# Shaping a minibinder against the ErfK/SrfK transpeptidase

The target is the lipoprotein-anchoring transpeptidase ErfK/SrfK from Sphingomonadaceae.

Target sequence: MKMLALALAAGALTLTAPASALTGANTIETPEAKAASAELAQDAYADFVKKFDRTSLKPNQYVWNDKGAKGEPRIVVSLEKQMAFAYRGDTLVGAASVSTAKEGKITPTGIFPVWLKKPMHYSKKYDNAPMPYMQMIDQYGIALHAGHNPGYPASAGCIRLPKDFAKNIYAMTNIGTTVHIGA

Starting minibinder: SEELIEAALERLREELSEKMPPDDAEKAMALIRNLFEQNRDKLKTPEAIQEMLDFFLEAIKDYEPDRQ

All structures here are computer models, and every effect on binding is predicted from them rather than measured.

## The binding face of helices 2 and 3

Trial 1 makes two binder mutations, N34A and F55A. Asn34, on helix 2, hydrogen-bonds to target Asn26, while Phe55, on helix 3, lies against target Trp115, Met136, Gln139, Tyr140 and Gly141. Predicted affinity is lower, so the starting sequence remains the working design. No reliable pose emerges. Losing the broad aromatic contact is a plausible cause, though the two mutations cannot be separated.

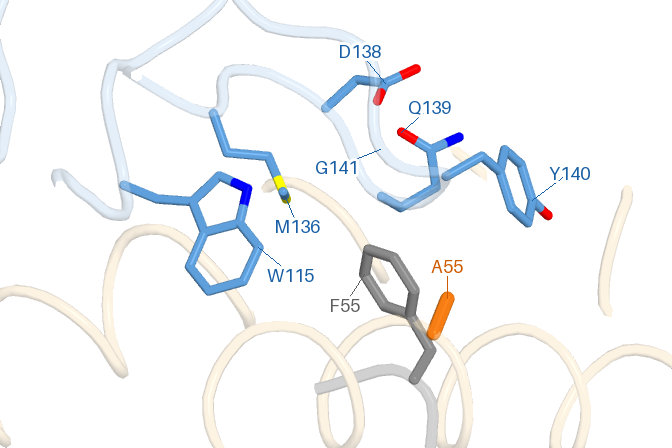
F55A beside target Trp115, Met136, Gln139 and Tyr140, with the old side chain gray, the new one orange and target residues blue. Each close-up shows one of several predicted models, with close polar atoms joined by dashes; the discussion ignores those that don't recur across predictions.

Trial 2 combines A28K, K42R and E58D. Binder Ala28 grazes target Trp115 and Ile175, Lys42 hydrogen-bonds to target Tyr140, and Glu58 rests on target Lys124. The calculation disfavors the set. Lys28 reaches target Leu116 and Ile175, Arg42 keeps the bond, and Asp58 scarcely reaches its partner. Binder Asp24 loses target Ile175, perhaps crowded out by the long new lysine.

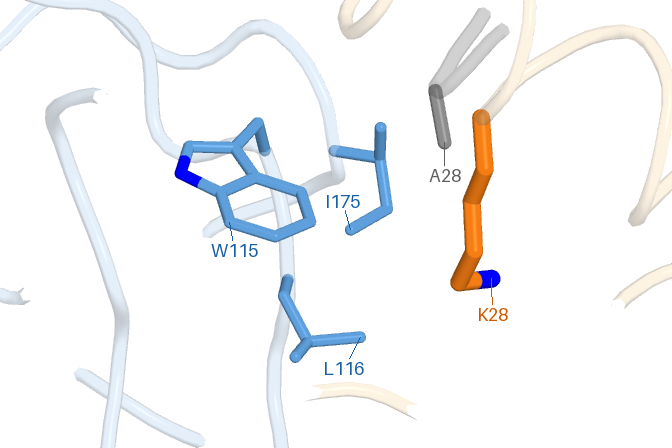
A28K with target Trp115, Leu116 and Ile175.

In trial 3, F56Y adds a hydroxyl to a helix 3 ring that sits against target Trp115. This is predicted to be harmful, and the binder's placement becomes uncertain. The site may lack room or a hydrogen-bond partner for the hydroxyl.

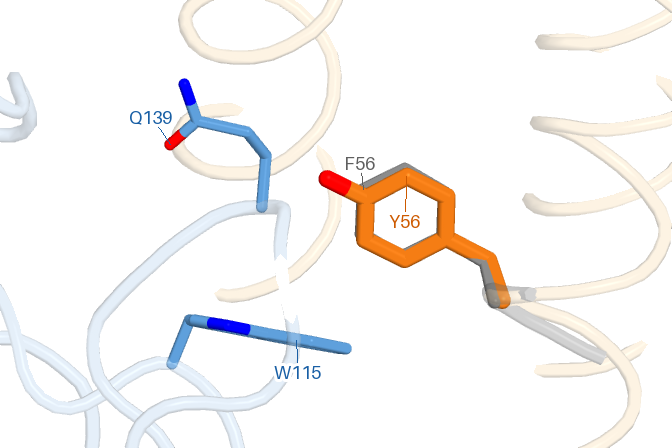
F56Y near target Trp115 and Gln139.

Trial 4 brings D24A, I60M and D66I. Asp24 touches target Ile175, Ile60 covers target Trp115 and Leu116, and Asp66, in the tail, meets target Tyr170. Predicted affinity drops. Neither Ala24 nor Ile66 holds a steady contact, and Met60 only brushes target Leu116, so the cost probably reflects looser packing at one or more of these sites.

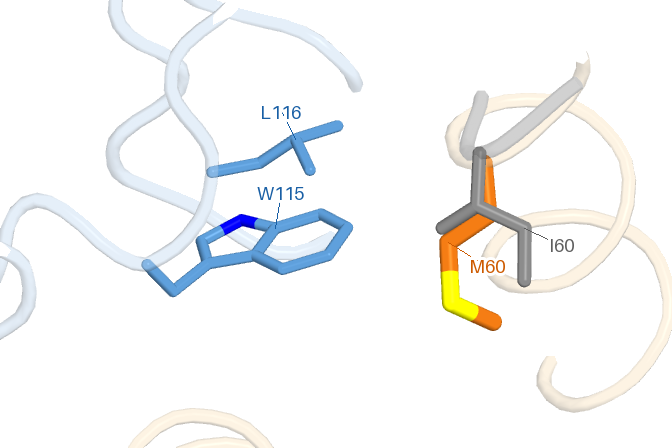
I60M with target Trp115 and Leu116.

Trial 5, L35Q, puts an amide in place of a helix 2 leucine that leans on target Gln139. Predicted affinity is far lower, and no dependable binding geometry is found. Burying an amide is costly without hydrogen-bond partners, which suggests this position needs a nonpolar side chain.

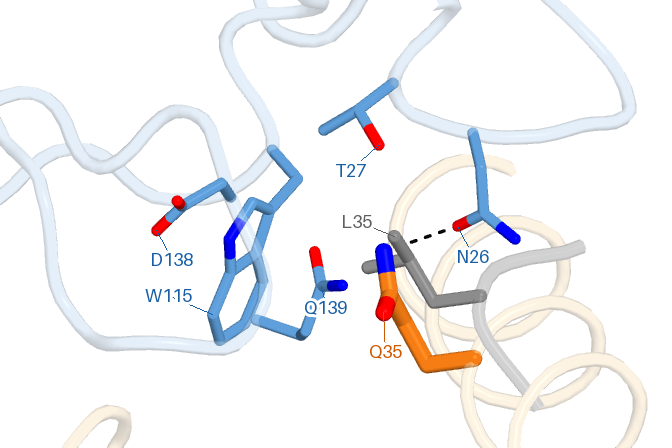
L35Q among target Asn26, Trp115, Asp138 and Gln139.

Trial 6 pairs K42I with F56Y, changing the lysine bonded to target Tyr140 and the ring on target Trp115. The pair is disfavored by the calculation, and its pose is unresolved. Isoleucine cannot make a side-chain hydrogen bond, but F56Y was already costly alone, leaving the role of K42I unclear.

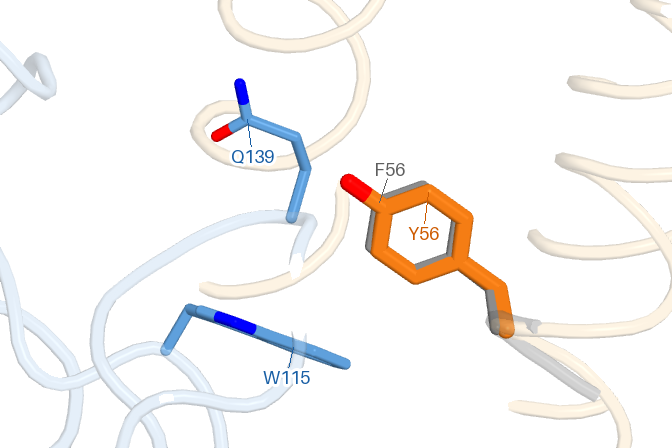
F56Y laid onto the earlier design's pose, beside target Trp115 and Gln139.

## Helix 2 over the target's Pro113 and Trp115

Trial 7 introduces L31R and N34H. Leu31 lies across target Pro113 and Trp115, and Asn34 bonds to target Asn26. Together they are predicted to be harmful. Arg31 retains the packing and adds a hydrogen bond to the target's Pro113 backbone, but His34 has no steady partner and binder Gln38 loses its bond to the target's Thr27 backbone. The new bond may not repay those losses or the cost of confining a large charged group.

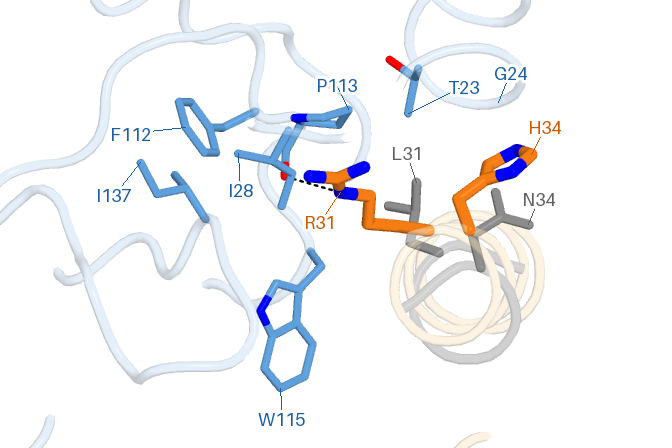
L31R and N34H with target Ile28, Pro113, Trp115 and Ile137.

Trial 8, L31A, trims the same leucine over target Pro113 and Trp115 to a methyl group. Predicted affinity is higher, and this becomes the working design. Ala31 still touches both residues, while binder Leu35 gains target Ile28 and Asp138, and binder Gln38 also meets Ile28. The smaller side chain probably lets helix 2 settle more snugly, outweighing the hydrogen bonds lost from binder Asn34 and Gln38.

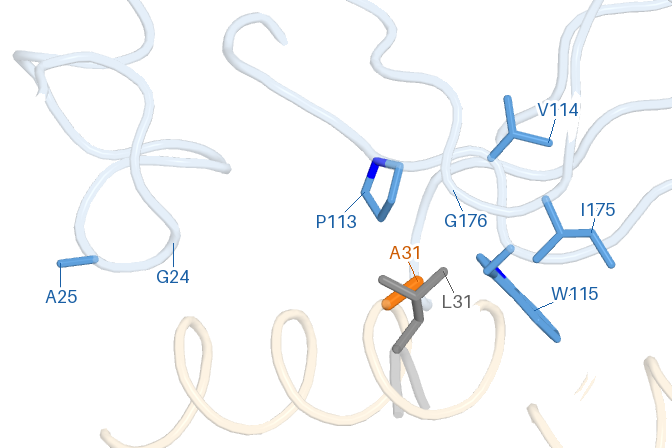
L31A beside target Pro113, Val114, Trp115 and Ile175.

## The Trp115 patch and its lysine rim

Trial 9 tests E58D alone, shortening a glutamate that now forms a salt bridge with target Lys124. The mutation is predicted to be harmless but is not carried forward. Asp58 keeps the bridge and packs against the lysine, so either acid seems to serve.

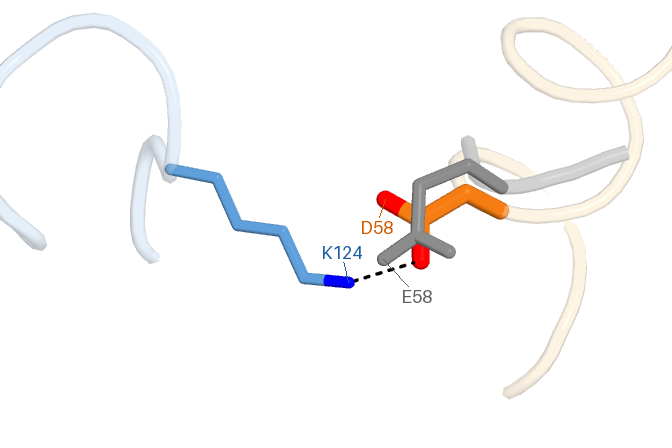
E58D with target Lys124.

Trial 10 makes N39S and F56V. Asn39 hydrogen-bonds to target Gln139, and Phe56 contacts target Trp115 and Gln139. The calculation strongly disfavors the pair. Ser39 hardly reaches the glutamine, Val56 keeps only the tryptophan, and binder Ile60 slips off that ring. Shrinking both side chains likely underfills the center of the interface, though their shares are unknown.

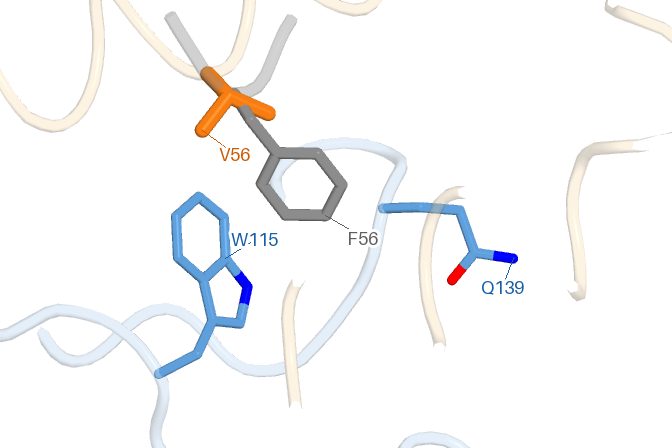
F56V beside target Trp115 and Gln139.

Trial 11 combines K27R, E37A and A59E. Binder Lys27 rests on target Ile175, Glu37 has no steady target contact, and Ala59 touches target Trp115 while its backbone bonds to target Lys118. The set is predicted to be helpful, and all three enter the working design. Arg27 keeps the lysine's contact, Ala37 stays clear, and Glu59 adds packing on target Met136. Binder Gln38 also gains packing on target Glu29. The longer reach at 59 may contribute, but no mutation is isolated here.

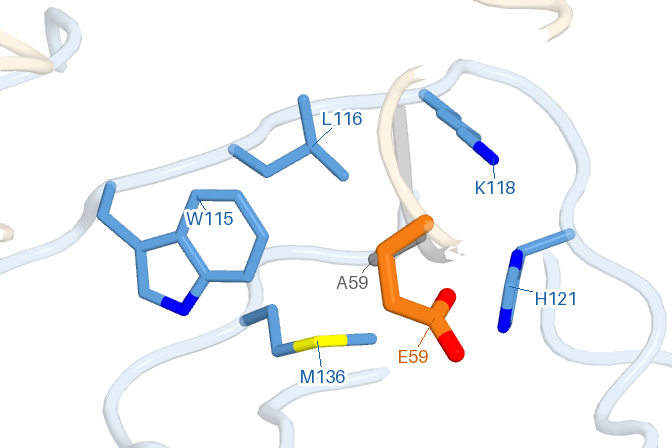
A59E among target Trp115, Lys118, His121 and Met136.

In trial 12, A28S adds a hydroxyl to the binder alanine that skims target Trp115 and Ile175. Predicted affinity is about the same, and alanine stays. Ser28 hydrogen-bonds to the target's Trp115 backbone, a gain perhaps cancelled by stripping water from the hydroxyl.

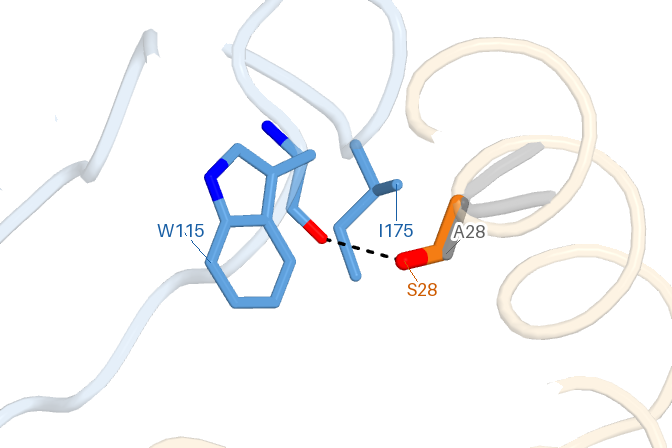
A28S with target Trp115 and Ile175.

Trial 13 makes L35I and E58I. Leu35 nestles among target Ile28, Trp115 and Asp138, and Glu58 pairs with target Lys124. Predicted affinity falls sharply. Ile35 trades target Trp115 for Gln139, Ile58 cannot form a salt bridge, and the bridge from binder Asp62 to target Lys118 also goes. Both the altered branching and the lost charge pairs could be responsible.

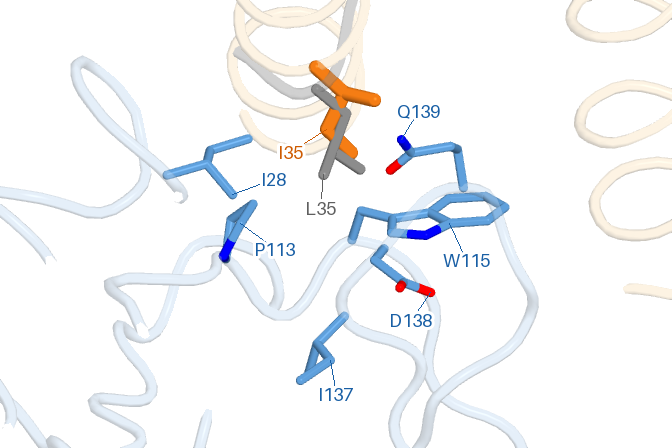
L35I among target Ile28, Trp115, Asp138 and Gln139.

Trial 14, E59V, replaces the glutamate lying on target Trp115 and Met136. The calculation has no clear preference, so Glu59 remains. Valine preserves both contacts and the backbone bond to target Lys118, suggesting that packing matters more than charge here.

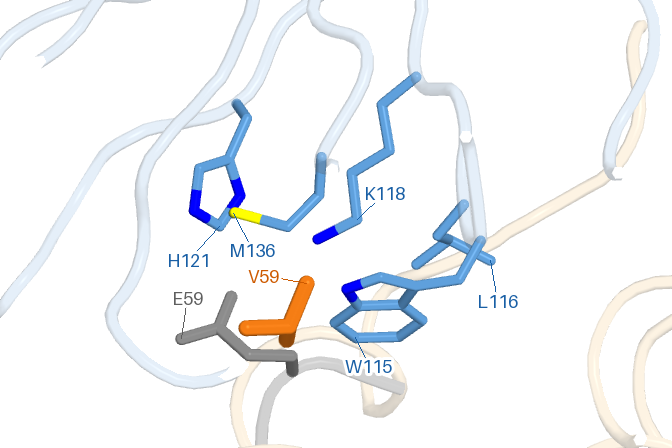
E59V beside target Trp115, Lys118 and Met136.

## Helix 2 and the binder's loops

Trial 15 brings Q38A, E58D and D66P. Gln38 touches target Ile28 and Glu29 and bonds to the latter's backbone, Glu58 bridges to target Lys124, and Asp66 bonds to target Tyr170. Predicted affinity is essentially unchanged, and the set is not kept. Ala38 contacts target Asn26 and Ile28, Asp58 holds the bridge, and Pro66 disengages. These peripheral hydrogen bonds appear dispensable, although opposing effects could be cancelling.

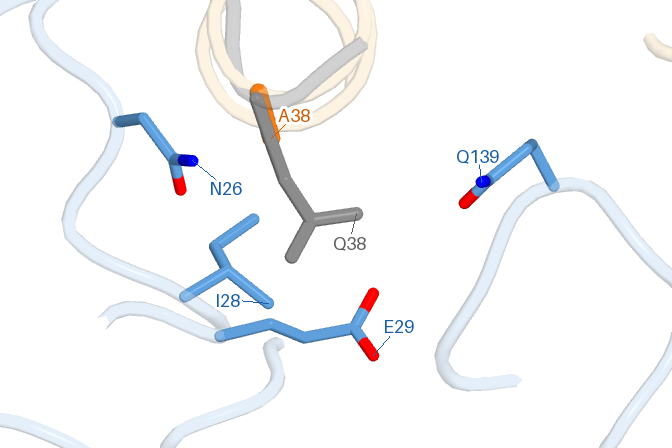
Q38A with target Asn26, Ile28 and Glu29.

Trial 16, I32M, changes a helix 2 isoleucine set against target Trp115. It is predicted to be harmful. Met32 still meets the ring, but binder Ile60 no longer does, and binder Asp66 loses its bond to target Tyr170. The longer, more flexible methionine may disturb how its neighbors fit around the tryptophan.

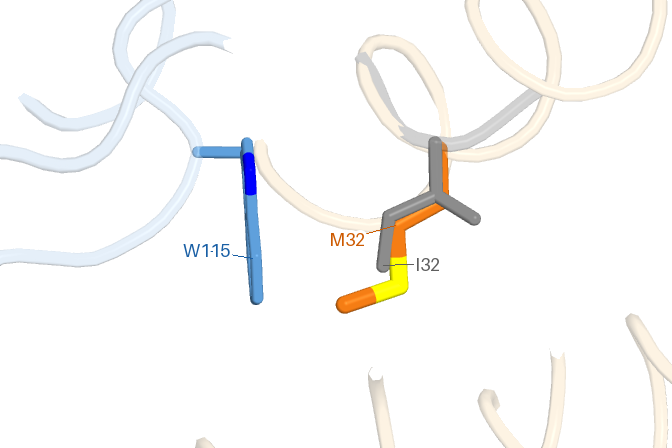
I32M beside target Trp115.

Trial 17 combines M20F, R27L and E59A. Binder Met20, in a loop, and Arg27 both touch target Ile175, while Glu59 covers target Trp115 and Met136. Predicted affinity is much lower. Phe20 moves to target Leu116, Leu27 stays on target Ile175, Ala59 loses target Met136, and binder Ala31 leaves target Trp115. The bulky ring may shift the binder, or the alanine may leave a gap; this trial cannot distinguish the causes.

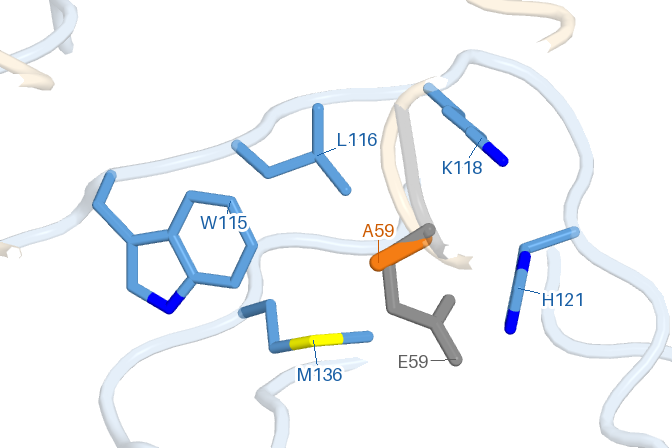
E59A with target Trp115, Leu116, Lys118 and Met136.

Trial 18 pairs P21R with Q38A. Binder Pro21, in a loop, has no steady target contact, and Gln38 engages target Ile28 and Glu29. The calculation favors the pair, and both are kept. Arg21 finds no steady partner, Ala38 retains only target Ile28, and binder Asp66 releases target Tyr170. The contacts do not explain the gain.

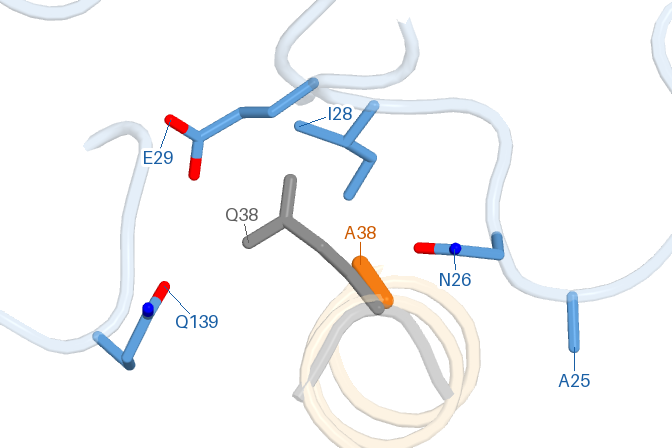
Q38A near target Ala25, Asn26, Ile28 and Glu29.

## The whole interface

The best design comes from trial 18 and carries P21R, K27R, L31A, E37A, Q38A and A59E. Its predicted affinity is far higher than that of the starting design, and its interface is modelled with confidence.

Final sequence: SEELIEAALERLREELSEKMRPDDAERAMAAIRNLFAANRDKLKTPEAIQEMLDFFLEEIKDYEPDRQ

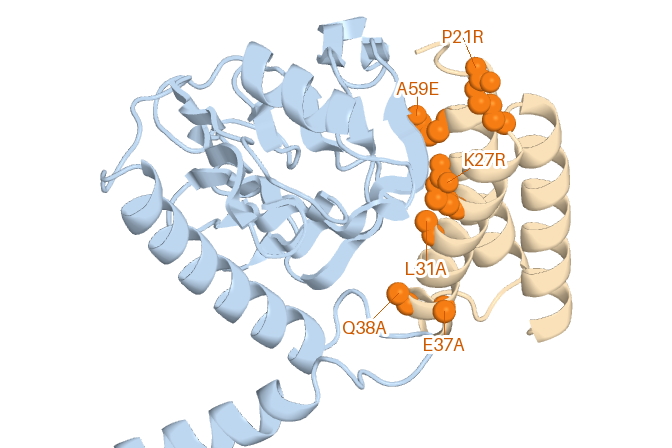
The final complex, with the target pale blue, the binder pale orange and side chains that differ from the start as orange spheres.

The predictions favor a closely fitted, largely nonpolar surface around target Trp115, built from binder Ala31, Ile32, Leu35, Phe55, Phe56 and Ile60. Single mutations give the firmest guidance: alanine over leucine at 31, isoleucine over methionine at 32, leucine over glutamine at 35, and phenylalanine over tyrosine at 56. Binder position 28 accepts a small alanine or serine, and position 59 accepts glutamate or valine, both of which reach target Met136.

Around this core, the favored designs keep an acid at 58 for target Lys124, and hydrogen bonds from Asn39 and Lys42 to target Gln139 and Tyr140. In the best design, binder Asp62 also pairs with target Lys118, and binder Met20, Asp24 and Arg27 cover target Ile175. Hydrogen bonds from binder positions 34, 38 and 66 appear optional.

The calculations argue against adding polar groups at 35 or 56. Less certainly, because these mutations came with others, they also argue against long basic residues at 28 or 31, isoleucine at 35, and removing either central phenylalanine ring.